Designing a minibinder against a plant Smr domain-containing protein

The surface this binder covers is mostly helical, with a few loops alongside, and mixes positively charged side chains with aromatic and aliphatic ones. It belongs to an Smr domain-containing protein from Pentapetalae, and the sequence shown may be just one domain. The binder has 63 residues in two helices joined by a loop.

Target: MTANMHSDLREEARDHARLRNAYFEQARQAYLIGNKALAKELSAKGQLHNMHMKAAHGKAQESIYRQRNPVTSGHEKMIDLHGLHVSEAIHVLKHELSVLRSTARAAEQRLQVYICVGTGHHTRGSRTLARLPIAVQRYLLEEEGLDFTEPQPGLLRVVIY

Starting binder: DLEEFFKEFQIIKSIYEKTRNFLFNKDLLTKKTFEIFHNIDMALNAIEDEFYELLDEELEEEQ

Folding the sequences together gives this model.
């Protein structure tokens, strides 16, 4: 059984974080014995792995988005944001709404957009409140000026024109 | 908002790293000062790693 792509990418990120830490420790040891040139080289390797770690996390987030939001057409549109970090979800939502506003304007018709945010009842290691549903609702009202309804838990509906 | 805090944390960490790199590359550190910066680096990296793990757990629970 093949693991899903975002889980593999997150494990890749953890591997890079371990290598980053190992190189930084080697750089520390080199510095303490006076080999500053080696310490600089090892620190650069640690920084490179830190960059790869961040890239792998970013790819994992994008993989969740692509899996959940295939290209579709029609009078109703679905944007699935569940499973994304809040900052990435807002970034994706902003982009998708901009595209959909252009589409609705060109067609001179209203477009119904469904936004899946999930329920988020319990968030381990954080407050009891769901972060993604709340952040998306605030973004819609405050930044986009869009009223929404919630036809079922974890699913928002807006109309754009 | 914990996600927004993480974003701000990463900005601050990036600024710190730029300053540390400047001092390190110009050989402006003593061994004692280098050790202090190394400990700060490892602590900040550990905090960042934990934020990624917390966000991963949150995503899994939303399924």
């Amino acid at each position: 059984m093949t693991a899903n792509m975002h889980s593999d990418l997150r494990e890749e990120a953890r591997d890079h974080a371990r290598l980053r830490n190992a190189y930084f420790e080697q750089a520390r040891q080199a510095y303490l014995i006076g080999n500053k040139a080696l310490a600089k080289e090892l620190s650069a390797k640690g920084q490179l792995h830190n960059m790869h770690m961040k890239a792998a996390h970013g790819k994992a987030q994008e993989s969740i988005y692509r899996q959940r939001n295939p290209v579709t057409s029609g009078h109703e549109k679905m944007i699935d944001l569940h499973g994304l970090h809040v900052s990435e979800a807002i970034h994706v939502l902003k982009h998708e709404l901009s595209v959909l506003r252009s589409t609705a304007r060109a067609a001179e018709q209203r477009l119904q957009v469904y936004i899946c945010v999930g329920t988020g009842h319990h968030t381990r290691g954080s407050r009891t409140l769901a972060r993604l549903p709340i952040a998306v609702q605030r973004y819609l009202l405050e930044e986009e000026g869009l009223d929404f309804t919630e036809p079922q838990p974890g699913l928002l509906r807006v109309v754009i024109y | 908002d914990l996600e927004e805090f993480f974003k701000e944390f990463q900005i601050i960490k990036s600024i710190y790293e730029k300053t540390r790199n400047f001092l390190f590359n110009k050989d402006l550190l003593t061994k004692k000062t280098f050790e202090i910066f190394h400990n700060i680096d490892m602590a900040l990296n550990a905090i960042e790693d934990e934020f990624y793990e917390l966000l991963d757990e949150e995503l899994e629970e939303e399924q």

All structures and changes in binding here are computed, not measured. Each variant is built on and compared with the working design, the best so far. Substitutions always refer to the binder.

Problem. What happens with E3W in the first helix and F34W, M42Y and E48I in the second?

Solution. The variant is predicted to bind far worse. Both tryptophans find partners, W3 along target H85, S87 and E88, and W34 on target A27, R28 and Y31. But Y42 loses the methionine's packing on target N21 and F24, and I48 only grazes the target. Larger rings may fit poorly, though no single substitution can be blamed.

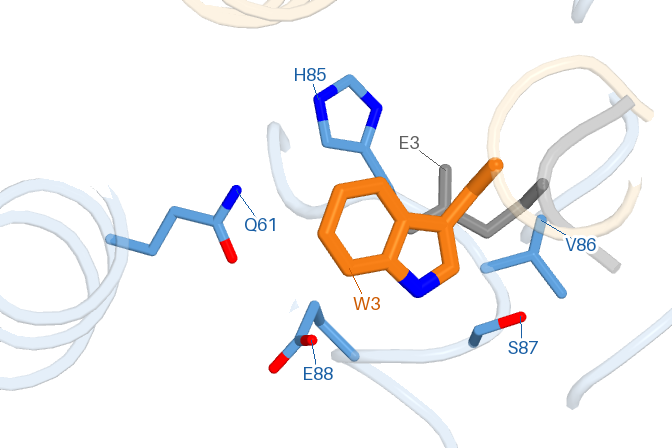
E3W near target H85, S87 and E88, with the old side chain gray, the new one orange and target residues blue. In every panel, a dashed line is a polar contact in that particular model; the text follows the consensus of the predictions, so the two can differ.

Problem. How does E3Y fare together with K31R, E35D and Y52E in the second helix?

Solution. This is a far poorer predicted binder. It cannot be placed reliably, so only the old contacts offer clues. Binder E35 forms a salt bridge with target R28, which a shorter aspartate might miss, and binder Y52 lies on target M53 and H57, a patch probably less suited to glutamate.

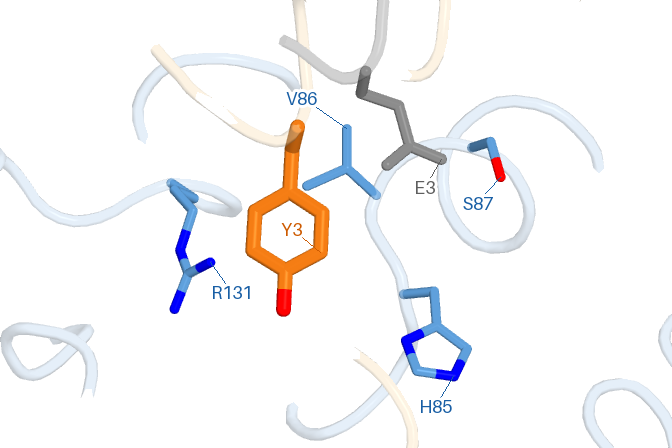
E3Y with target H85, V86, S87 and R131.

Problem. What follows from D1W at the N-terminus, F24D in the first helix, and E53W and L55W in the second?

Solution. The variant is predicted to bind far worse, and its position on the target is uncertain. F24D puts a charge where a ring sits against target Y31, A39 and K40, while E53W removes a salt bridge to target R14. Either could plausibly contribute.

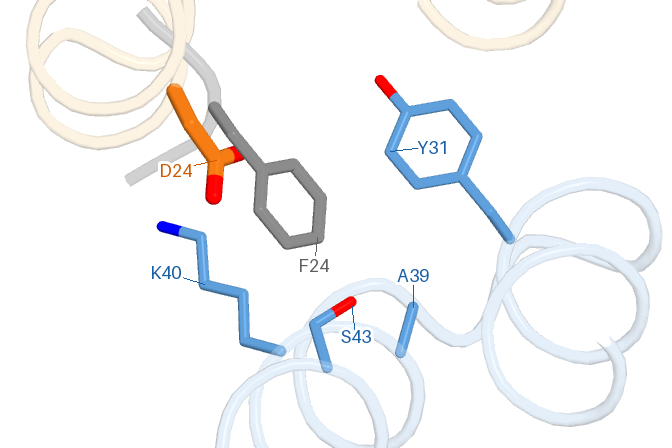
F24D with target Y31, A39, K40 and S43.

Problem. Does K31V, early in the second helix, make a difference?

Solution. Predicted binding is about the same. The lysine hydrogen-bonds to the backbone of target L32, whereas valine merely brushes target Y31 and L32. That bond seems dispensable, although a new salt bridge from binder E53 to target R10 may compensate.

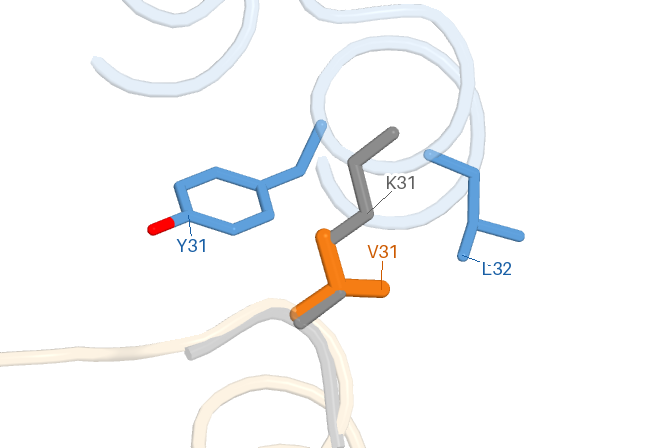
K31V beside target Y31 and L32, with the old binder overlaid on the new pose.

Problem. What comes of E3A, L29V in the loop, and M42Y and E57S in the second helix?

Solution. The result is a poorer predicted binder, and it sits differently. V29 keeps the hydrogen bond to target Y31, which uses backbone atoms, but A3 leaves target S87 and Y42 hardly reaches target N21. Tyrosine again fails to reproduce the packing of binder M42, perhaps because it is less flexible.

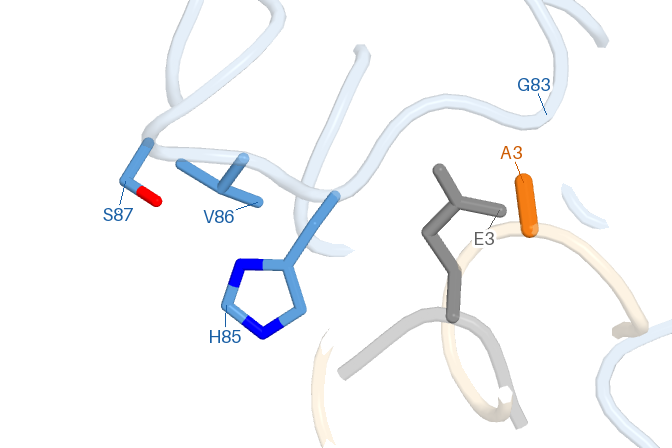
E3A with target G83, H85, V86 and S87.

Problem. What does the charge reversal E3K do alone?

Solution. The variant is predicted to bind about as well. The glutamate rests on target S87 and the lysine has no lasting partner, suggesting that this contact contributes little here.

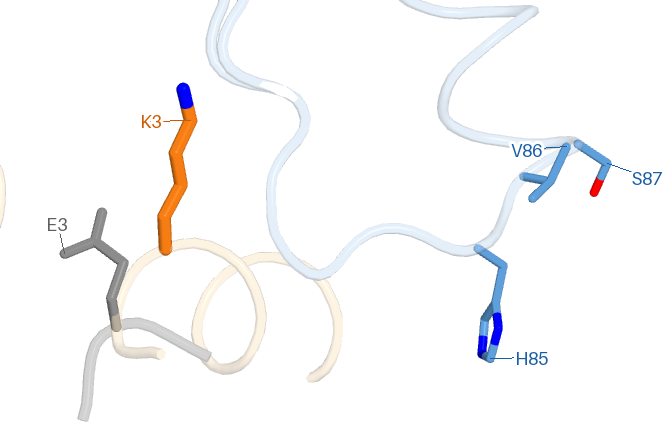
E3K near target H85, V86 and S87.

Problem. How does L2Q fare with L55S, D56N and E58D, late in the second helix?

Solution. Predicted binding holds roughly level, though the binder moves. S55 still touches target H85. N56 trades the aspartate's salt bridges with target R10 and R14 for a hydrogen bond to R10, so a charge at this position appears optional.

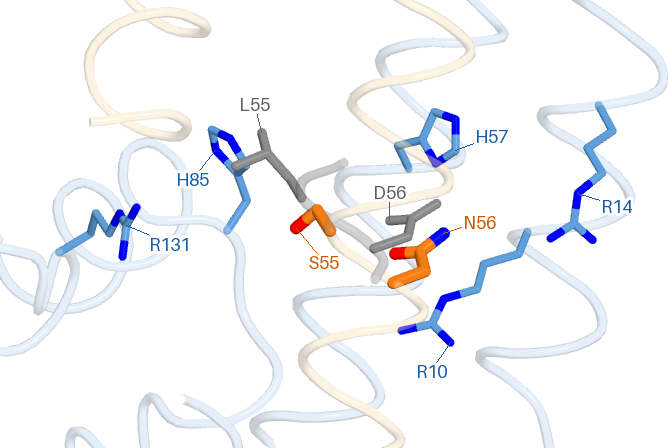
D56N and L55S with target R10, R14, H57, H85 and R131.

Problem. What is the effect of F34L, Y52H, E57S and E58Q, all in the second helix?

Solution. This variant is predicted to bind far worse. H52 keeps the tyrosine's partners and S57 gains a hydrogen bond to target R10, but L34 holds only target Y31, losing R28. As the binder shifts, its F24 leaves target A39 and K40, and its loop loses the bond to target Y31. The missing ring at 34 is a plausible cause, though not an isolated one.

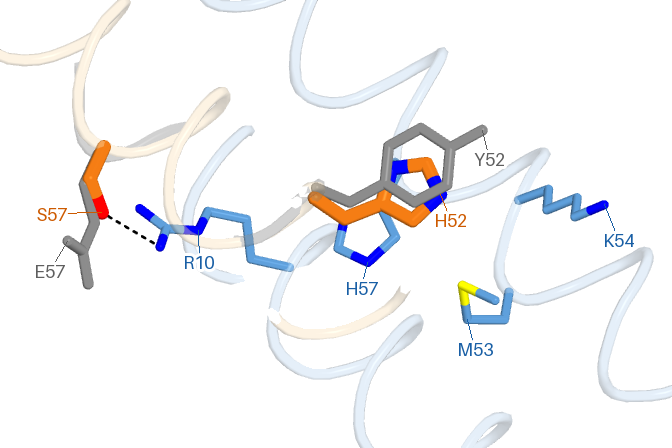
Y52H and E57S with target R10, M53, K54 and H57, the old binder overlaid on the new pose.

Problem. What about a hydrophobic residue near the N-terminus, E3L?

Solution. Predicted binding is essentially unchanged. Like lysine, leucine gives up target S87 and finds no steady replacement, further evidence that this design depends little on position 3.

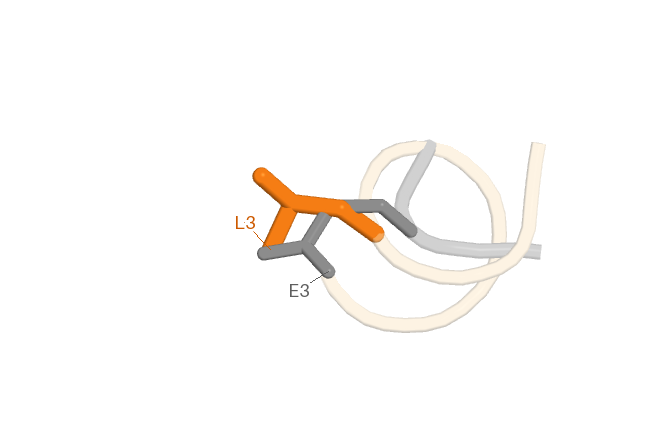
E3L, with the old binder overlaid on the new pose and no target residue near enough to draw.

Problem. What results from R20K and F24H in the first helix, D27N in the loop and E61D near the C-terminus?

Solution. The variant is a poorer predicted binder. Binder positions 20, 27 and 61 have only marginal contacts to begin with. The clearest change is that H24 skims target K40 and S43 where phenylalanine packs on Y31, A39 and K40. A smaller, more polar ring probably suits this hydrophobic patch less.

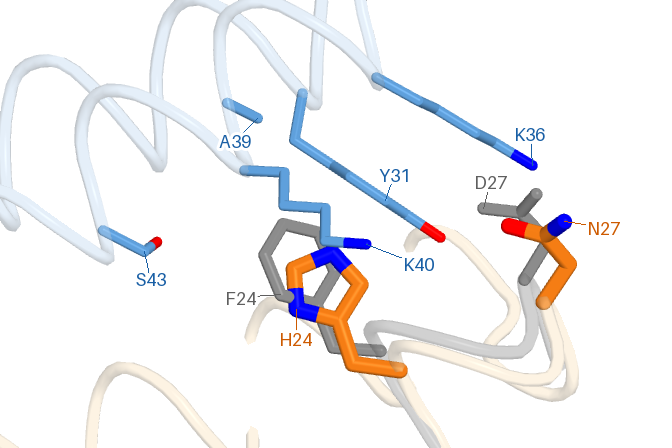
F24H and D27N with target Y31, K36, A39, K40 and S43.

Problem. How does E3A do with D49N in the second helix and E61K and E62S near the C-terminus?

Solution. It is predicted to bind far worse. The binder shifts, A3 touches target V86, and N49 loses the aspartate's salt bridge to target R20. Every substitution removes an acid, which may be costly against an arginine-rich surface.

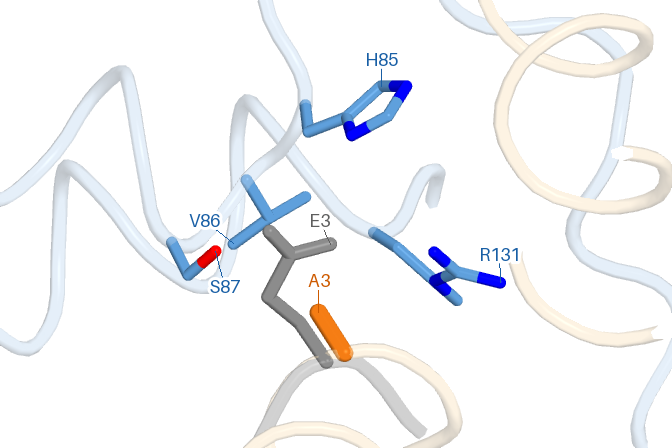
E3A with target H85, V86, S87 and R131.

Problem. What do F34Y, D56A, E57A and L59E do to the second helix?

Solution. They give a better predicted binder, which becomes the working design. Y34 keeps the packing on target R28 and Y31. A56 gives up the salt bridges to target R10 and R14, but E59, leaving target L84, pairs with R10 and lies against I64. In the shifted pose, binder E62 bridges to target R68, while binder F24 loses its packing. Moving the acid along the helix may help, but the four substitutions share the credit.

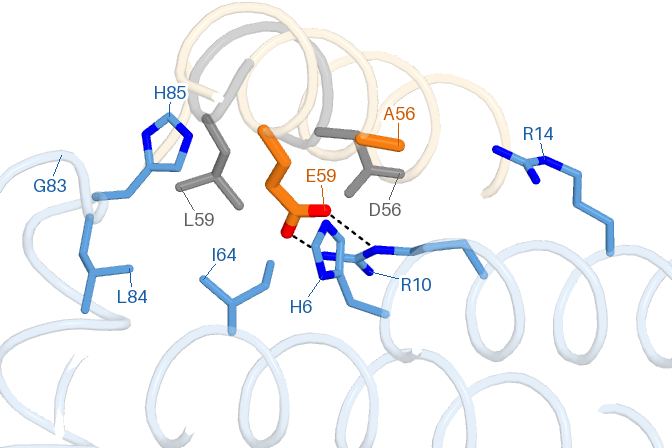
L59E and D56A among target R10, R14, I64 and L84.

Problem. What does Y34I do on its own?

Solution. The variant is predicted to bind worse. Isoleucine keeps target Y31 but loses R28, as leucine does, and binder E35 also stops packing on that arginine. This single substitution suggests that position 34 needs a flat ring broad enough to span both target residues.

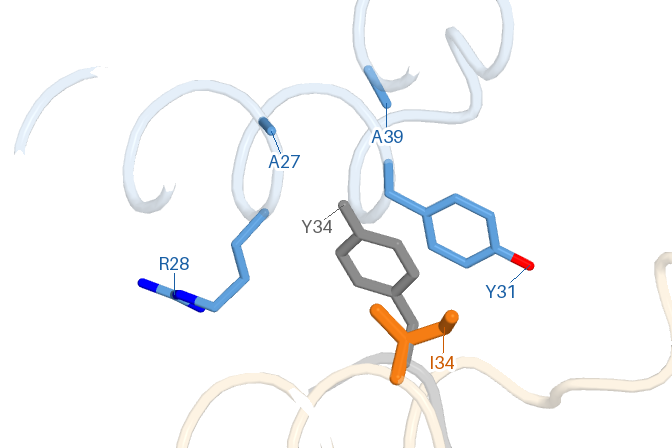
Y34I with target A27, R28, Y31 and A39.

Problem. How does D41L, midway along the second helix, fare?

Solution. This variant is predicted to bind better and is carried forward as the working design. The aspartate has no steady partner, whereas leucine packs on target F24, probably covering exposed hydrophobic surface. Elsewhere, the binder's own F24 regains target Y31 and A39, binder N21 hydrogen-bonds to target Q47, and binder K13 no longer sits near the like-charged target K54.

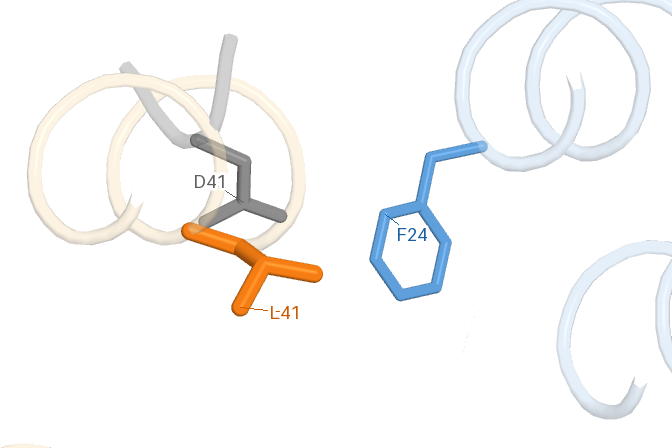
D41L beside target F24.

Problem. What happens with E3D, F24W, M42S and E62K, spread along the binder?

Solution. The combination is a poorer predicted binder. D3 loses the hydrogen bonds that E3 now makes with target H85 and the backbone of V86 and S87. W24 exchanges target Y31 for S43, S42 loses target N21 and F24, and K62 leaves target G83. Binder H38 also loses its hydrogen bond to target E25. The cost cannot be assigned among these losses.

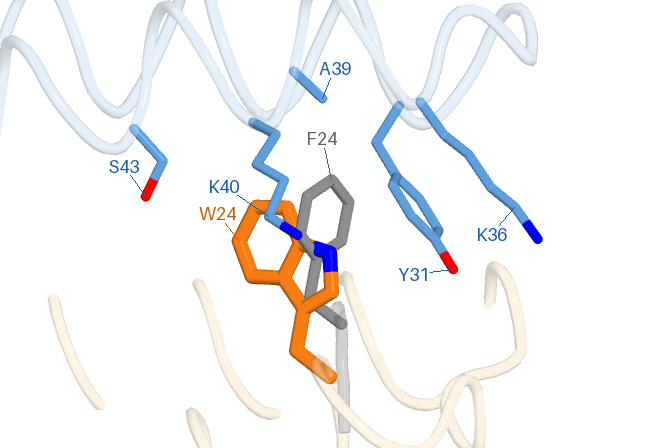
F24W with target Y31, K36, A39, K40 and S43.

Problem. Does N25Q, at the end of the first helix, matter?

Solution. It is predicted to bind about equally well, and the working design stays. Both amides only graze target K40. Binder D27 switches its salt bridge from target K36 to K40, apparently an even trade.

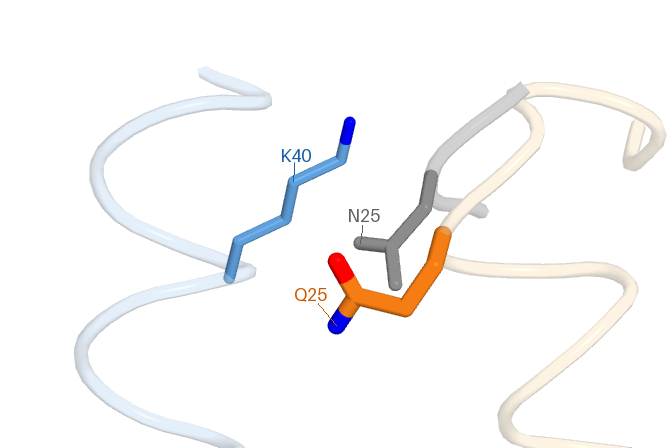
N25Q near target K40.

The best design overall carries F34Y, D41L, D56A, E57A and L59E. It is predicted to bind far better than the start, with a confidently modelled interface.

Final binder: DLEEFFKEFQIIKSIYEKTRNFLFNKDLLTKKTYEIFHNILMALNAIEDEFYELLAAEEEEEQ

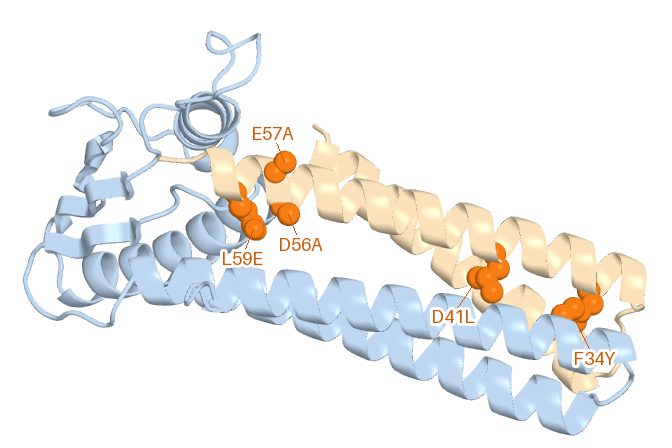
The final complex, with the target pale blue, the binder pale orange and the side chains that differ from the start as orange spheres.

The predictions favor hydrophobic cover for the target's aromatic residues. The firmest evidence is for an aromatic ring at binder 34, spanning target R28 and Y31, and leucine at 41, on target F24. Variants with several substitutions suggest keeping binder M42 beside that leucine, F24 against target Y31, A39 and K40, and Y52 on target M53 and H57.

They also favor acids facing the target's arginines: binder E35 with R28, D49 with R20, E53 with R14 and E59 with R10, although none is tested alone. Binder positions 3, 25 and 31 tolerate the single substitutions tried, but E3 makes more extensive contacts in the final design. The changes to avoid are an aliphatic side chain at 34 and, less certainly, replacing binder F24 or M42, or removing acids without supplying others nearby.